Mutating an antibody Fv against a RelE/ParE family toxin

The target was a type II toxin-antitoxin system RelE/ParE family toxin from Isosphaeraceae: MKYRVVVTARARADAVEAFRWMFERSPDAAARWYVGLEKAIAALAETPMRHPVAEEESEHLGIPLRQMLYGRRRGVHRILFSIEHDVVTLHFIRHGAQGPIEH

The starting antibody Fv was: VH: QVQLVQSGAEVKKPGASVKVSCKASGYTFTDHDIHWVRQAPGQGLEWMGWIDPEDGETNYTQMFQGRVTMTRDTSISTAYMEVSRLRSDDTAVYYCARDRDTETIDISLDVWGKGTTVTVSS VL: QSALTQPPSASGSPGQSVTISCTGTSSDIGRYGYVSWYQQHPGKAPKLMIYEVSLRPSGVPDRFSGSKSGNTASLTVSGLQAEDEADYYCSSTGLDGNLVFGGGTKLTVL

This is the structural model for those sequences.
Amino acid sequence: MKYRVVVTARARADAVEAFRWMFERSPDAAARWYVGLEKAIAALAETPMRHPVAEEESEHLGIPLRQMLYGRRRGVHRILFSIEHDVVTLHFIRHGAQGPIEH
Amino acid sequence: QVQLVQSGAEVKKPGASVKVSCKASGYTFTDHDIHWVRQAPGQGLEWMGWIDPEDGETNYTQMFQGRVTMTRDTSISTAYMEVSRLRSDDTAVYYCARDRDTETIDISLDVWGKGTTVTVSS
Amino acid sequence: QSALTQPPSASGSPGQSVTISCTGTSSDIGRYGYVSWYQQHPGKAPKLMIYEVSLRPSGVPDRFSGSKSGNTASLTVSGLQAEDEADYYCSSTGLDGNLVFGGGTKLTVL
């Protein structure tokens, strides 16, 4: 079963913000990071349930969220998404050191 | 197409060093980490460490810290692994393997060399 | 400092299904959830069969499937064939970014 992946305006803005931060430090690394991010997001179309529940954020926001970890040495980002029927919705992309999601 | 070709078998005495090469082809060498994994006769897989070919950064398992050196030559797309102060229990097949995607937290090794047998005997 | 536990052996008859377990802790499999599986025939290099718990590389038949529940990942081989007789290893990323392998499972096709 393939899922349809939807990226919210907030998640897209988060991705651009992370890209810009990396671009200022290394344009080549930022470009590779962004291309890889697009691939990782597209891969959520298959078995998105393989990614663990984000328990703290789910409780805080009252939405059942899962997290995909993306990155290694160049920084780990948490991609927070929900699944409803056959749709995966990306809500946030957060750097691993960022605090609780604010309204 | 994507391929890792390792150097040939080695026979060494205790106390010597061995350096195994791993030549990559069919992909951009600097885009993927190279991991080294060994397997003693009749035993399981043992991870030794990785090297990032782009900048030469390495990470070694604690057991090999101080005895292993991983290097690369980007001009010939080749990674190297050297183990010093060899002991008889270092007898194993040594594999190089490509990290599928170093931008994800998942470490999965999608391309493997055929292995280099290193025999350490007195 | 994670250890991944696999049964030392498993067996099945042709056409049947066999499941191989890989049990870790809440600090590796239970926390990250990312597990890979490798197949190794005698005298050959390992081959990646499953990555990211349940994804298959190109060229791996869909009779190989992966799953995870709690601290345990599972590899299921359905429609068992003679060439599936091999050693199977799970792996996961440790807390320090190191790779950890399970002890291996010898799958015998009866």

Binder residues carry the prefix VH or VL, and all others belong to the target. Numbering is sequential along each chain. All structures and outcomes were computed, and none was measured by experiment.

The site centered on the target strand bearing L69 and Y70 and the following loop, G71 to R74. Acidic VH residues faced that loop's arginines, CDR-H3 lay along the strand, and VL reached T47, R50, H51 and L69. Each candidate was made from the best design so far and compared with it.

1. The first candidate was VH E103N/VH I105L/VL L55N. In CDR-H3, VH E103 had a salt bridge to R74 and VH I105 rested against L69, while VL L55 in CDR-L2 touched R50. The calculation disfavored the candidate. VL N55 added a hydrogen bond to T47 and VH L105 still met L69, but the salt bridge disappeared, as did the contact of VH T104 with Y70. These losses may have outweighed the new bond.

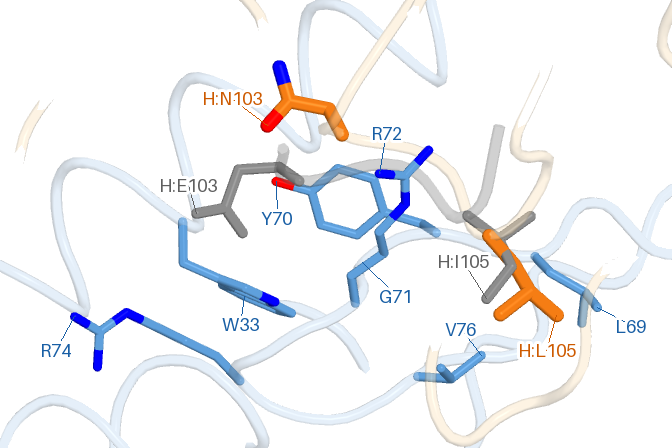
VH E103N/VH I105L near target L69, Y70, G71 and R74, with old side chains gray, new ones orange and target residues blue. Throughout, dashed lines are the polar contacts of just the one model drawn; a bond that most other predictions lack is treated as absent in the text.

2. VH E54H/VL G97Q replaced a CDR-H2 glutamate that paired with R32 and R74, and a CDR-L3 glycine with no lasting contact. This was a better predicted binder, and both mutations were carried forward. VH H54 made no stable contact, while VL Q97 reached R72. The added packing may have helped, and those two salt bridges were evidently dispensable in this combination.

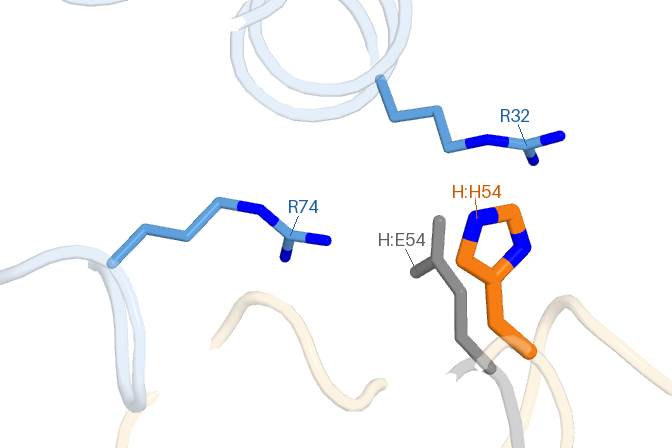
VH E54H with target R32 and R74.

3. VH D106N/VL D96N neutralized two aspartates. VH D106 had a backbone hydrogen bond to R72, and VL D96 had no regular partner. The candidate was predicted to bind more tightly and became the best design so far. VH N106 kept the bond and VL N96 stayed free, but CDR-H3 changed partners. VH E103 gave up R74 and settled against helix residues K39 and A40, VH T104 moved from Y70 to M68, and VH D101 lost its bond to R72. The gain probably came from this reseating of the loop.

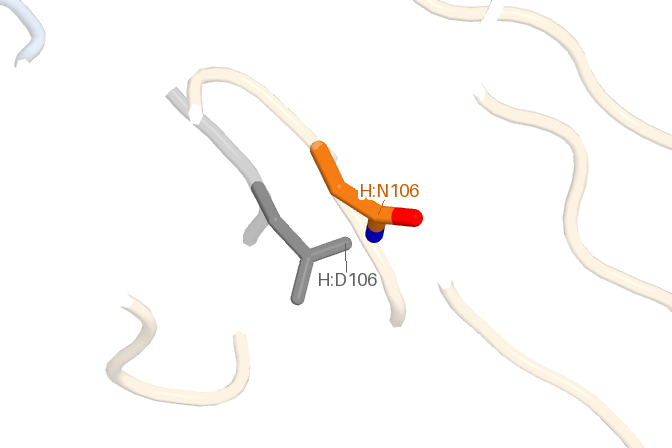
VH D106N, with no target residue near enough to appear.

4. In VH D52N/VL S54T, the CDR-H2 aspartate had formed a salt bridge with R73, and the CDR-L2 serine had only grazed R50. A poorer predicted binder resulted. VL T54 hydrogen-bonded to T47, but VH N52 hardly reached R73, and CDR-H3 let go of K39, A40 and M68. Removing a charge that complemented the arginine was the likely cost.

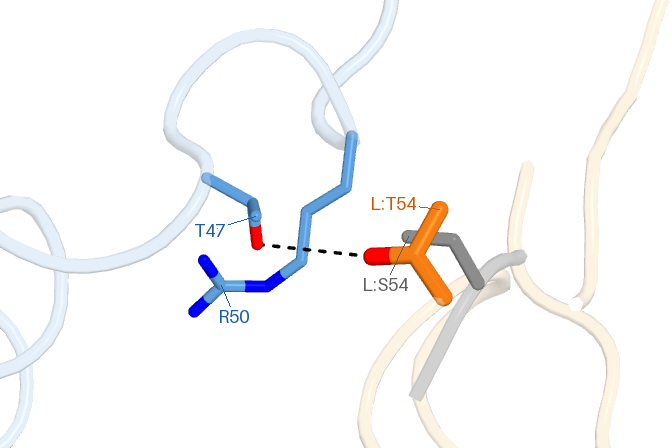
VL S54T with target T47 and R50.

5. VL G30F/VL Q97E changed a CDR-L1 glycine that brushed P52 and the glutamine lying against R72 and R73. Binding was predicted to weaken. VL E97 gained a salt bridge to R73 but left R72, VL F30 found no partner, and VH E103 lost K39. Another acid beside R73 was not enough, although the phenylalanine may have been the liability.

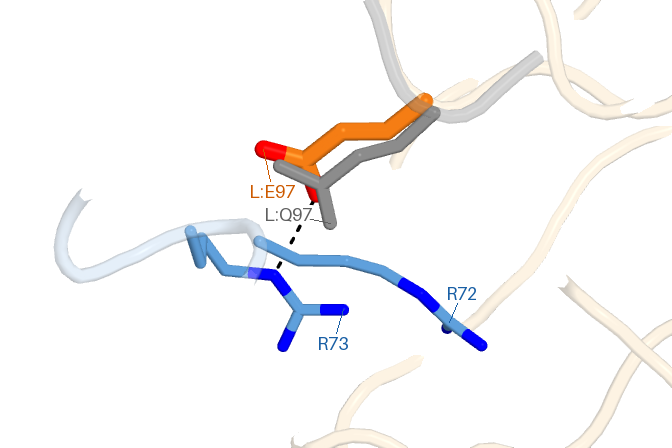
VL Q97E with target R72 and R73, the old binder superimposed on the new pose.

6. VH N106D/VL Q97G restored two starting residues, replacing the asparagine bonded through the backbone to R72 and the glutamine touching R72 and R73. The pair was disfavored by the calculation. The binder shifted, VL G97 touched nothing, and CDR-H3 returned to its earlier partners, including Y70 and R74. Since VL N96 was still present, it apparently could not maintain the reseated loop alone.

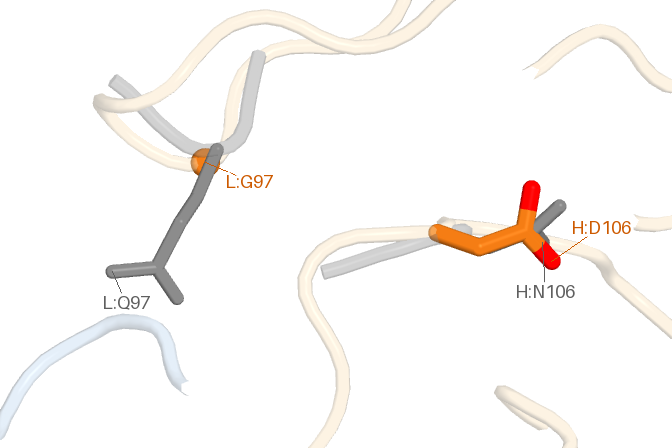
VL Q97G/VH N106D, the old binder superimposed on the new pose, with no target residue in range.

7. Next came VH I105T/VL Y34F/VL L55E. VH I105 contacted L69 and V76, and VL L55 contacted R50. VL Y34, in CDR-L1, lay against H51, P52 and L69 and hydrogen-bonded to H51 and the L69 backbone. The candidate was predicted to bind far more weakly. In a shifted pose, VL F34 retained only packing against L69, and VH T105 lost V76 while bonding to the backbone of Y70 and G71. VL E55 gained a salt bridge to R50 and a bond to T47. These polar additions seemingly could not replace the tyrosine hydroxyl and the isoleucine's nonpolar bulk.

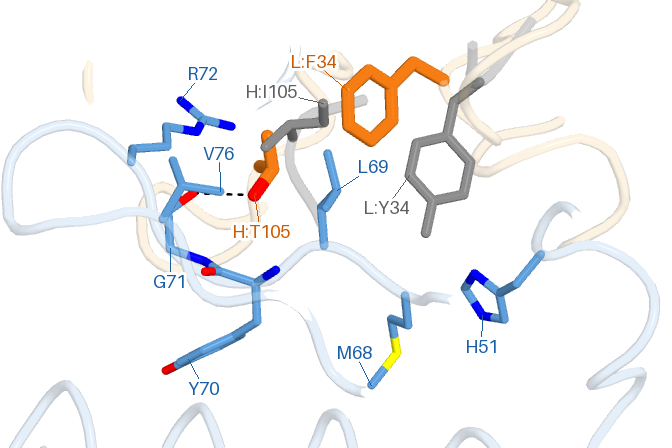
VH I105T/VL Y34F with target H51, L69, Y70, G71 and V76.

8. Of the residues changed in VH S108A/VL Y32F/VL G33A, only VL Y32 had a consistent contact, with L69. The calculation favored this candidate, and all three mutations were kept. VH A108 and VL F32 made no lasting contact, and VL A33 just skimmed P52 and L69. However, VL I29 now met L69 and VL V53 met R50, while VH E103 left Y70. The benefit may have been indirect, through a better seating of the VL loops.

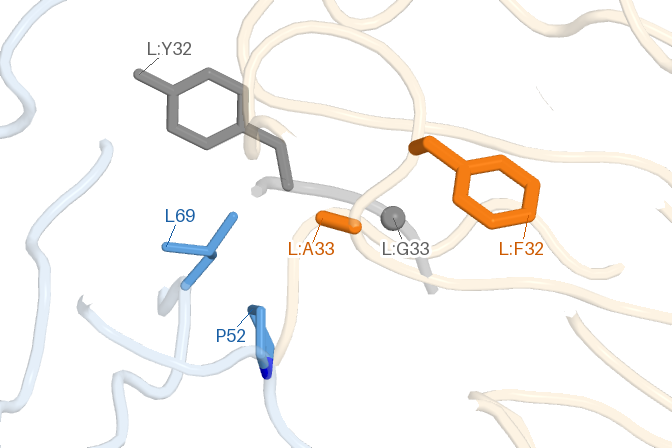
VL Y32F/VL G33A with target P52 and L69, the old binder superimposed on the new pose.

9. VH W50Y/VL S54T altered a CDR-H2 tryptophan lying against R73 and a serine at the fringe of T47 and R50. Predicted binding was essentially unchanged, and neither mutation was adopted. VH Y50 kept the packing and added a hydrogen bond to R73, while VL T54 bonded to T47 and touched R50. Such bonds may gain little when they merely replace bonds to water. The result also pointed toward VH D52N as the harmful part of candidate 4.

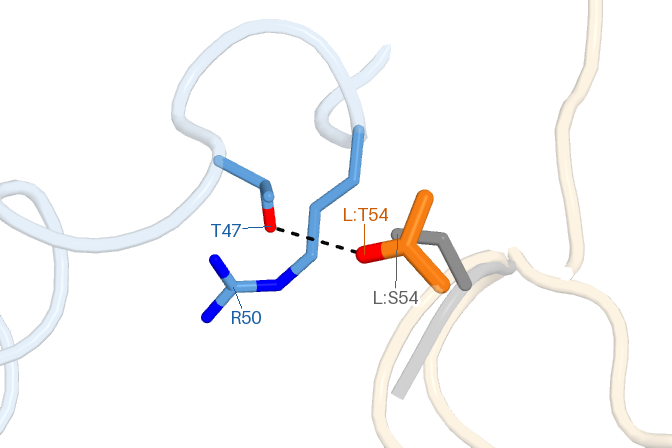
VL S54T beside target T47 and R50.

10. VH T104V/VL S54D replaced the threonine resting on M68 and, again, the serine near T47 and R50. This was a poorer predicted binder. VH V104 touched both M68 and L69, and VL D54 bonded to T47 and lay against R50 without a salt bridge. VL I29 lost L69, but otherwise the contacts did little to explain the decline.

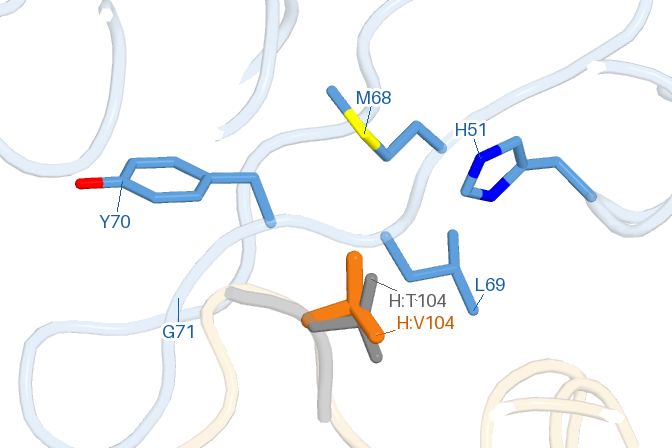
VH T104V with target M68, L69 and Y70.

11. VH I105P/VL Q97G changed two residues with backbone partners. VH I105 made main-chain hydrogen bonds with L69 and G71 besides packing against L69 and V76, and VL Q97 bonded to the R73 backbone. The calculation strongly disfavored the pair. The pose moved, VH P105 kept only its packing with L69, and VL G97 made no contact. Proline has no backbone NH to donate, which probably helped undo the pairing with the target strand.

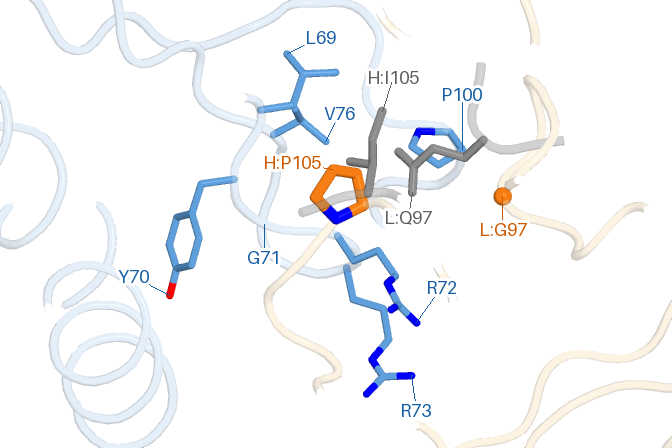
VH I105P/VL Q97G with target L69, G71, R73 and V76.

12. VH I105A/VL L55F shortened the isoleucine against L69 and V76 and enlarged the leucine against R50. Predicted binding was much weaker. VH A105 kept a main-chain bond to L69 but lost the one to G71 and all its packing, and VL I29 left L69 too. VL F55 covered T47 and R50. Alanine was probably too small for this hydrophobic patch.

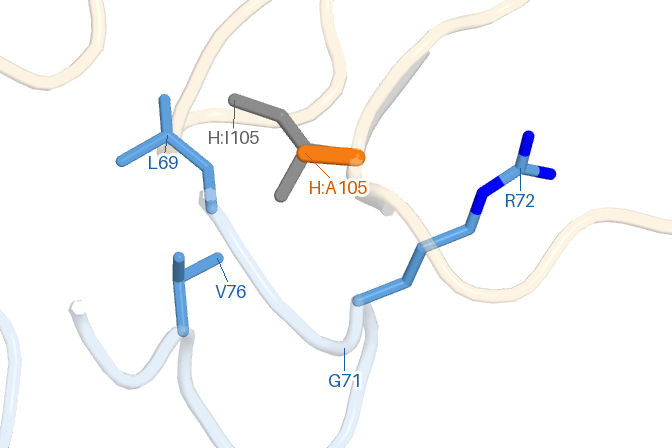
VH I105A with target L69, G71 and V76.

13. In VH E103S/VL L55K/VL Q97Y, the original residues had contacted K39 and A40, R50, and R73, respectively. The candidate was a far poorer predicted binder. VH S103 kept its main-chain bond to G71 but traded the helix for Y70, and CDR-H3 lost M68 and V76. VL K55 paired with E46 yet placed a positive charge beside R50, while VL Y97 spread over R72, R73 and P100. Both the loosened loop and charge repulsion may have contributed.

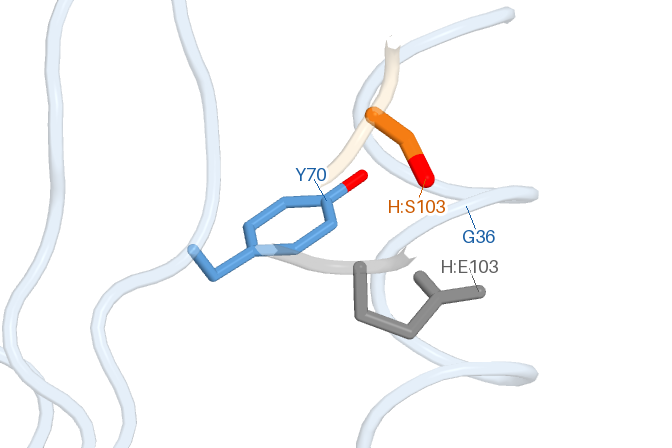
VH E103S with target G36 and Y70, the old binder superimposed on the new pose.

14. VH D99Q/VL L95Q replaced the CDR-H3 aspartate paired with R72 and a CDR-L3 leucine nestled against L69, V76 and Q98. The Fv was predicted to bind much more weakly. Neither glutamine held a contact, and the binder shifted, with VH D52 taking up R72 and VH D33 losing R73. A neutral polar side chain apparently supplied neither the charge nor the hydrophobic surface that had been removed.

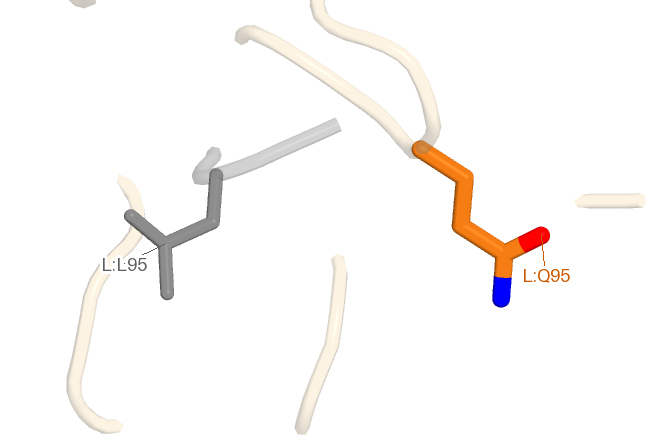
VL L95Q, the old binder superimposed on the new pose, with no target residue close by.

15. VH D99G/VL Y34T removed the same acid from R72, along with the tyrosine bonded to H51 and L69. This pair was heavily disfavored by the calculation. Both new residues lost touch with the target, and in the altered pose CDR-H3 left K39, A40 and M68. Two anchors had probably gone at once, so their costs could not be separated.

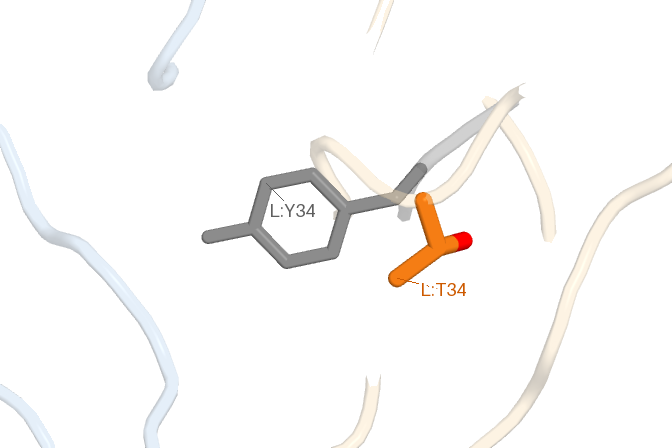
VL Y34T, the old binder superimposed on the new pose, with no target residue near enough to show.

16. VH E103S/VL Q97L changed the glutamate against K39 and A40 and the glutamine bonded to the R73 backbone. A much poorer predicted binder emerged. The pose shifted and VH S103 again lay against Y70, while VL L97 touched R72 and R73 without a hydrogen bond. VH I105 lost V76 and its bond to L69. As in candidate 13, serine may have been too short to brace the loop against the helix, though VL position 97 changed both times.

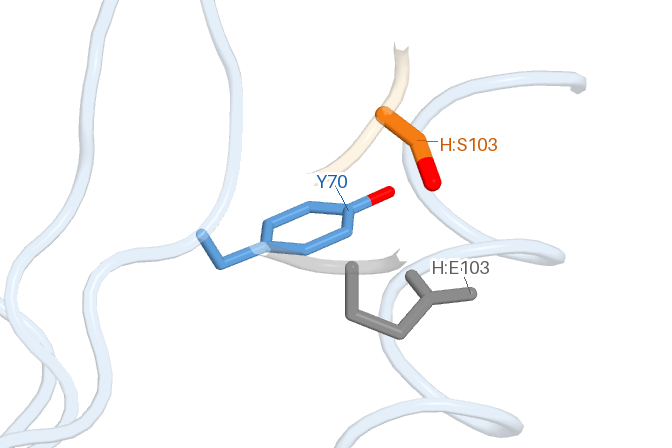
VH E103S with target Y70, the old binder superimposed on the new pose.

17. VH I105L/VL Y34V exchanged the isoleucine against L69 and V76 and the tyrosine spanning H51, P52 and L69. Predicted binding weakened sharply. VL V34 made no stable contact, and VH L105 held L69 but lost V76 and the G71 bond. VL I29 also lost L69, and VL L95 lost V76. The hydrophobic cluster seemed to depend on side-chain shape as well as nonpolar character.

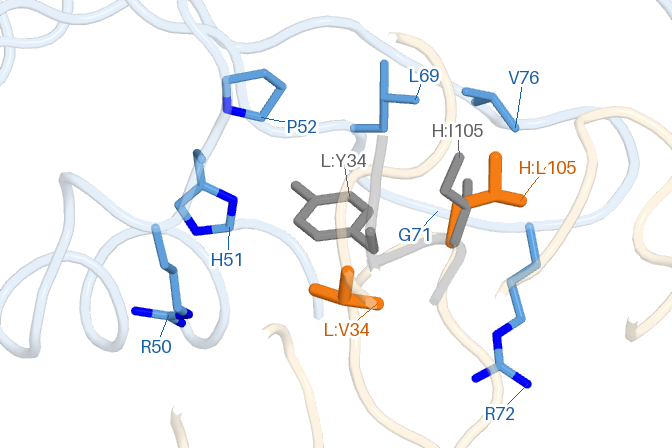
VH I105L/VL Y34V with target H51, P52, L69, G71 and V76.

The best design overall was candidate 8, which carried VH E54H/D106N/S108A and VL Y32F/G33A/D96N/G97Q. It was a far better predicted binder than the start, with a confidently modelled interface. Its sequence was: VH: QVQLVQSGAEVKKPGASVKVSCKASGYTFTDHDIHWVRQAPGQGLEWMGWIDPHDGETNYTQMFQGRVTMTRDTSISTAYMEVSRLRSDDTAVYYCARDRDTETINIALDVWGKGTTVTVSS VL: QSALTQPPSASGSPGQSVTISCTGTSSDIGRFAYVSWYQQHPGKAPKLMIYEVSLRPSGVPDRFSGSKSGNTASLTVSGLQAEDEADYYCSSTGLNQNLVFGGGTKLTVL

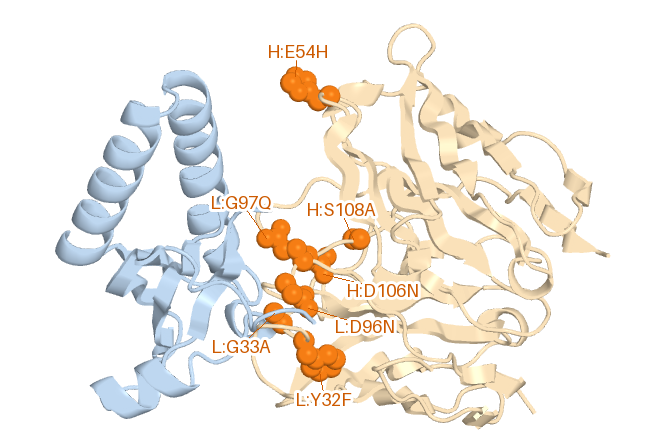
The final complex, with the target pale blue, the binder pale orange and side chains that differ from the start as orange spheres.

Every candidate combined mutations, so preferences at single positions remain inferences. The predictions favored a closely fitted hydrophobic cluster around L69 and V76, built from VH I105, VL L95 and VL I29, with the VH I105 backbone free to pair with L69 and G71. Beside it they favored tyrosine at VL position 34, whose ring and hydroxyl engaged H51, P52 and L69.

At R72 and R73, the favored design kept the acids VH D33, D52 and D99, an aromatic ring at VH position 50 and the neutral hydrogen-bonding VL Q97. CDR-H3 fared best with VH N106, with VH E103 against K39 and A40, and with VH T104 against M68. R50 was met by the acid VL E52 and the nonpolar VL V53 and L55.

The predictions argued against neutralizing VH D52 or D99, shortening VH E103, replacing VH I105, VL Y34 or VL L95, and placing a positive charge beside R50. Extra salt bridges, or hydrogen bonds to T47 at the rim, did not make up for disturbing that core.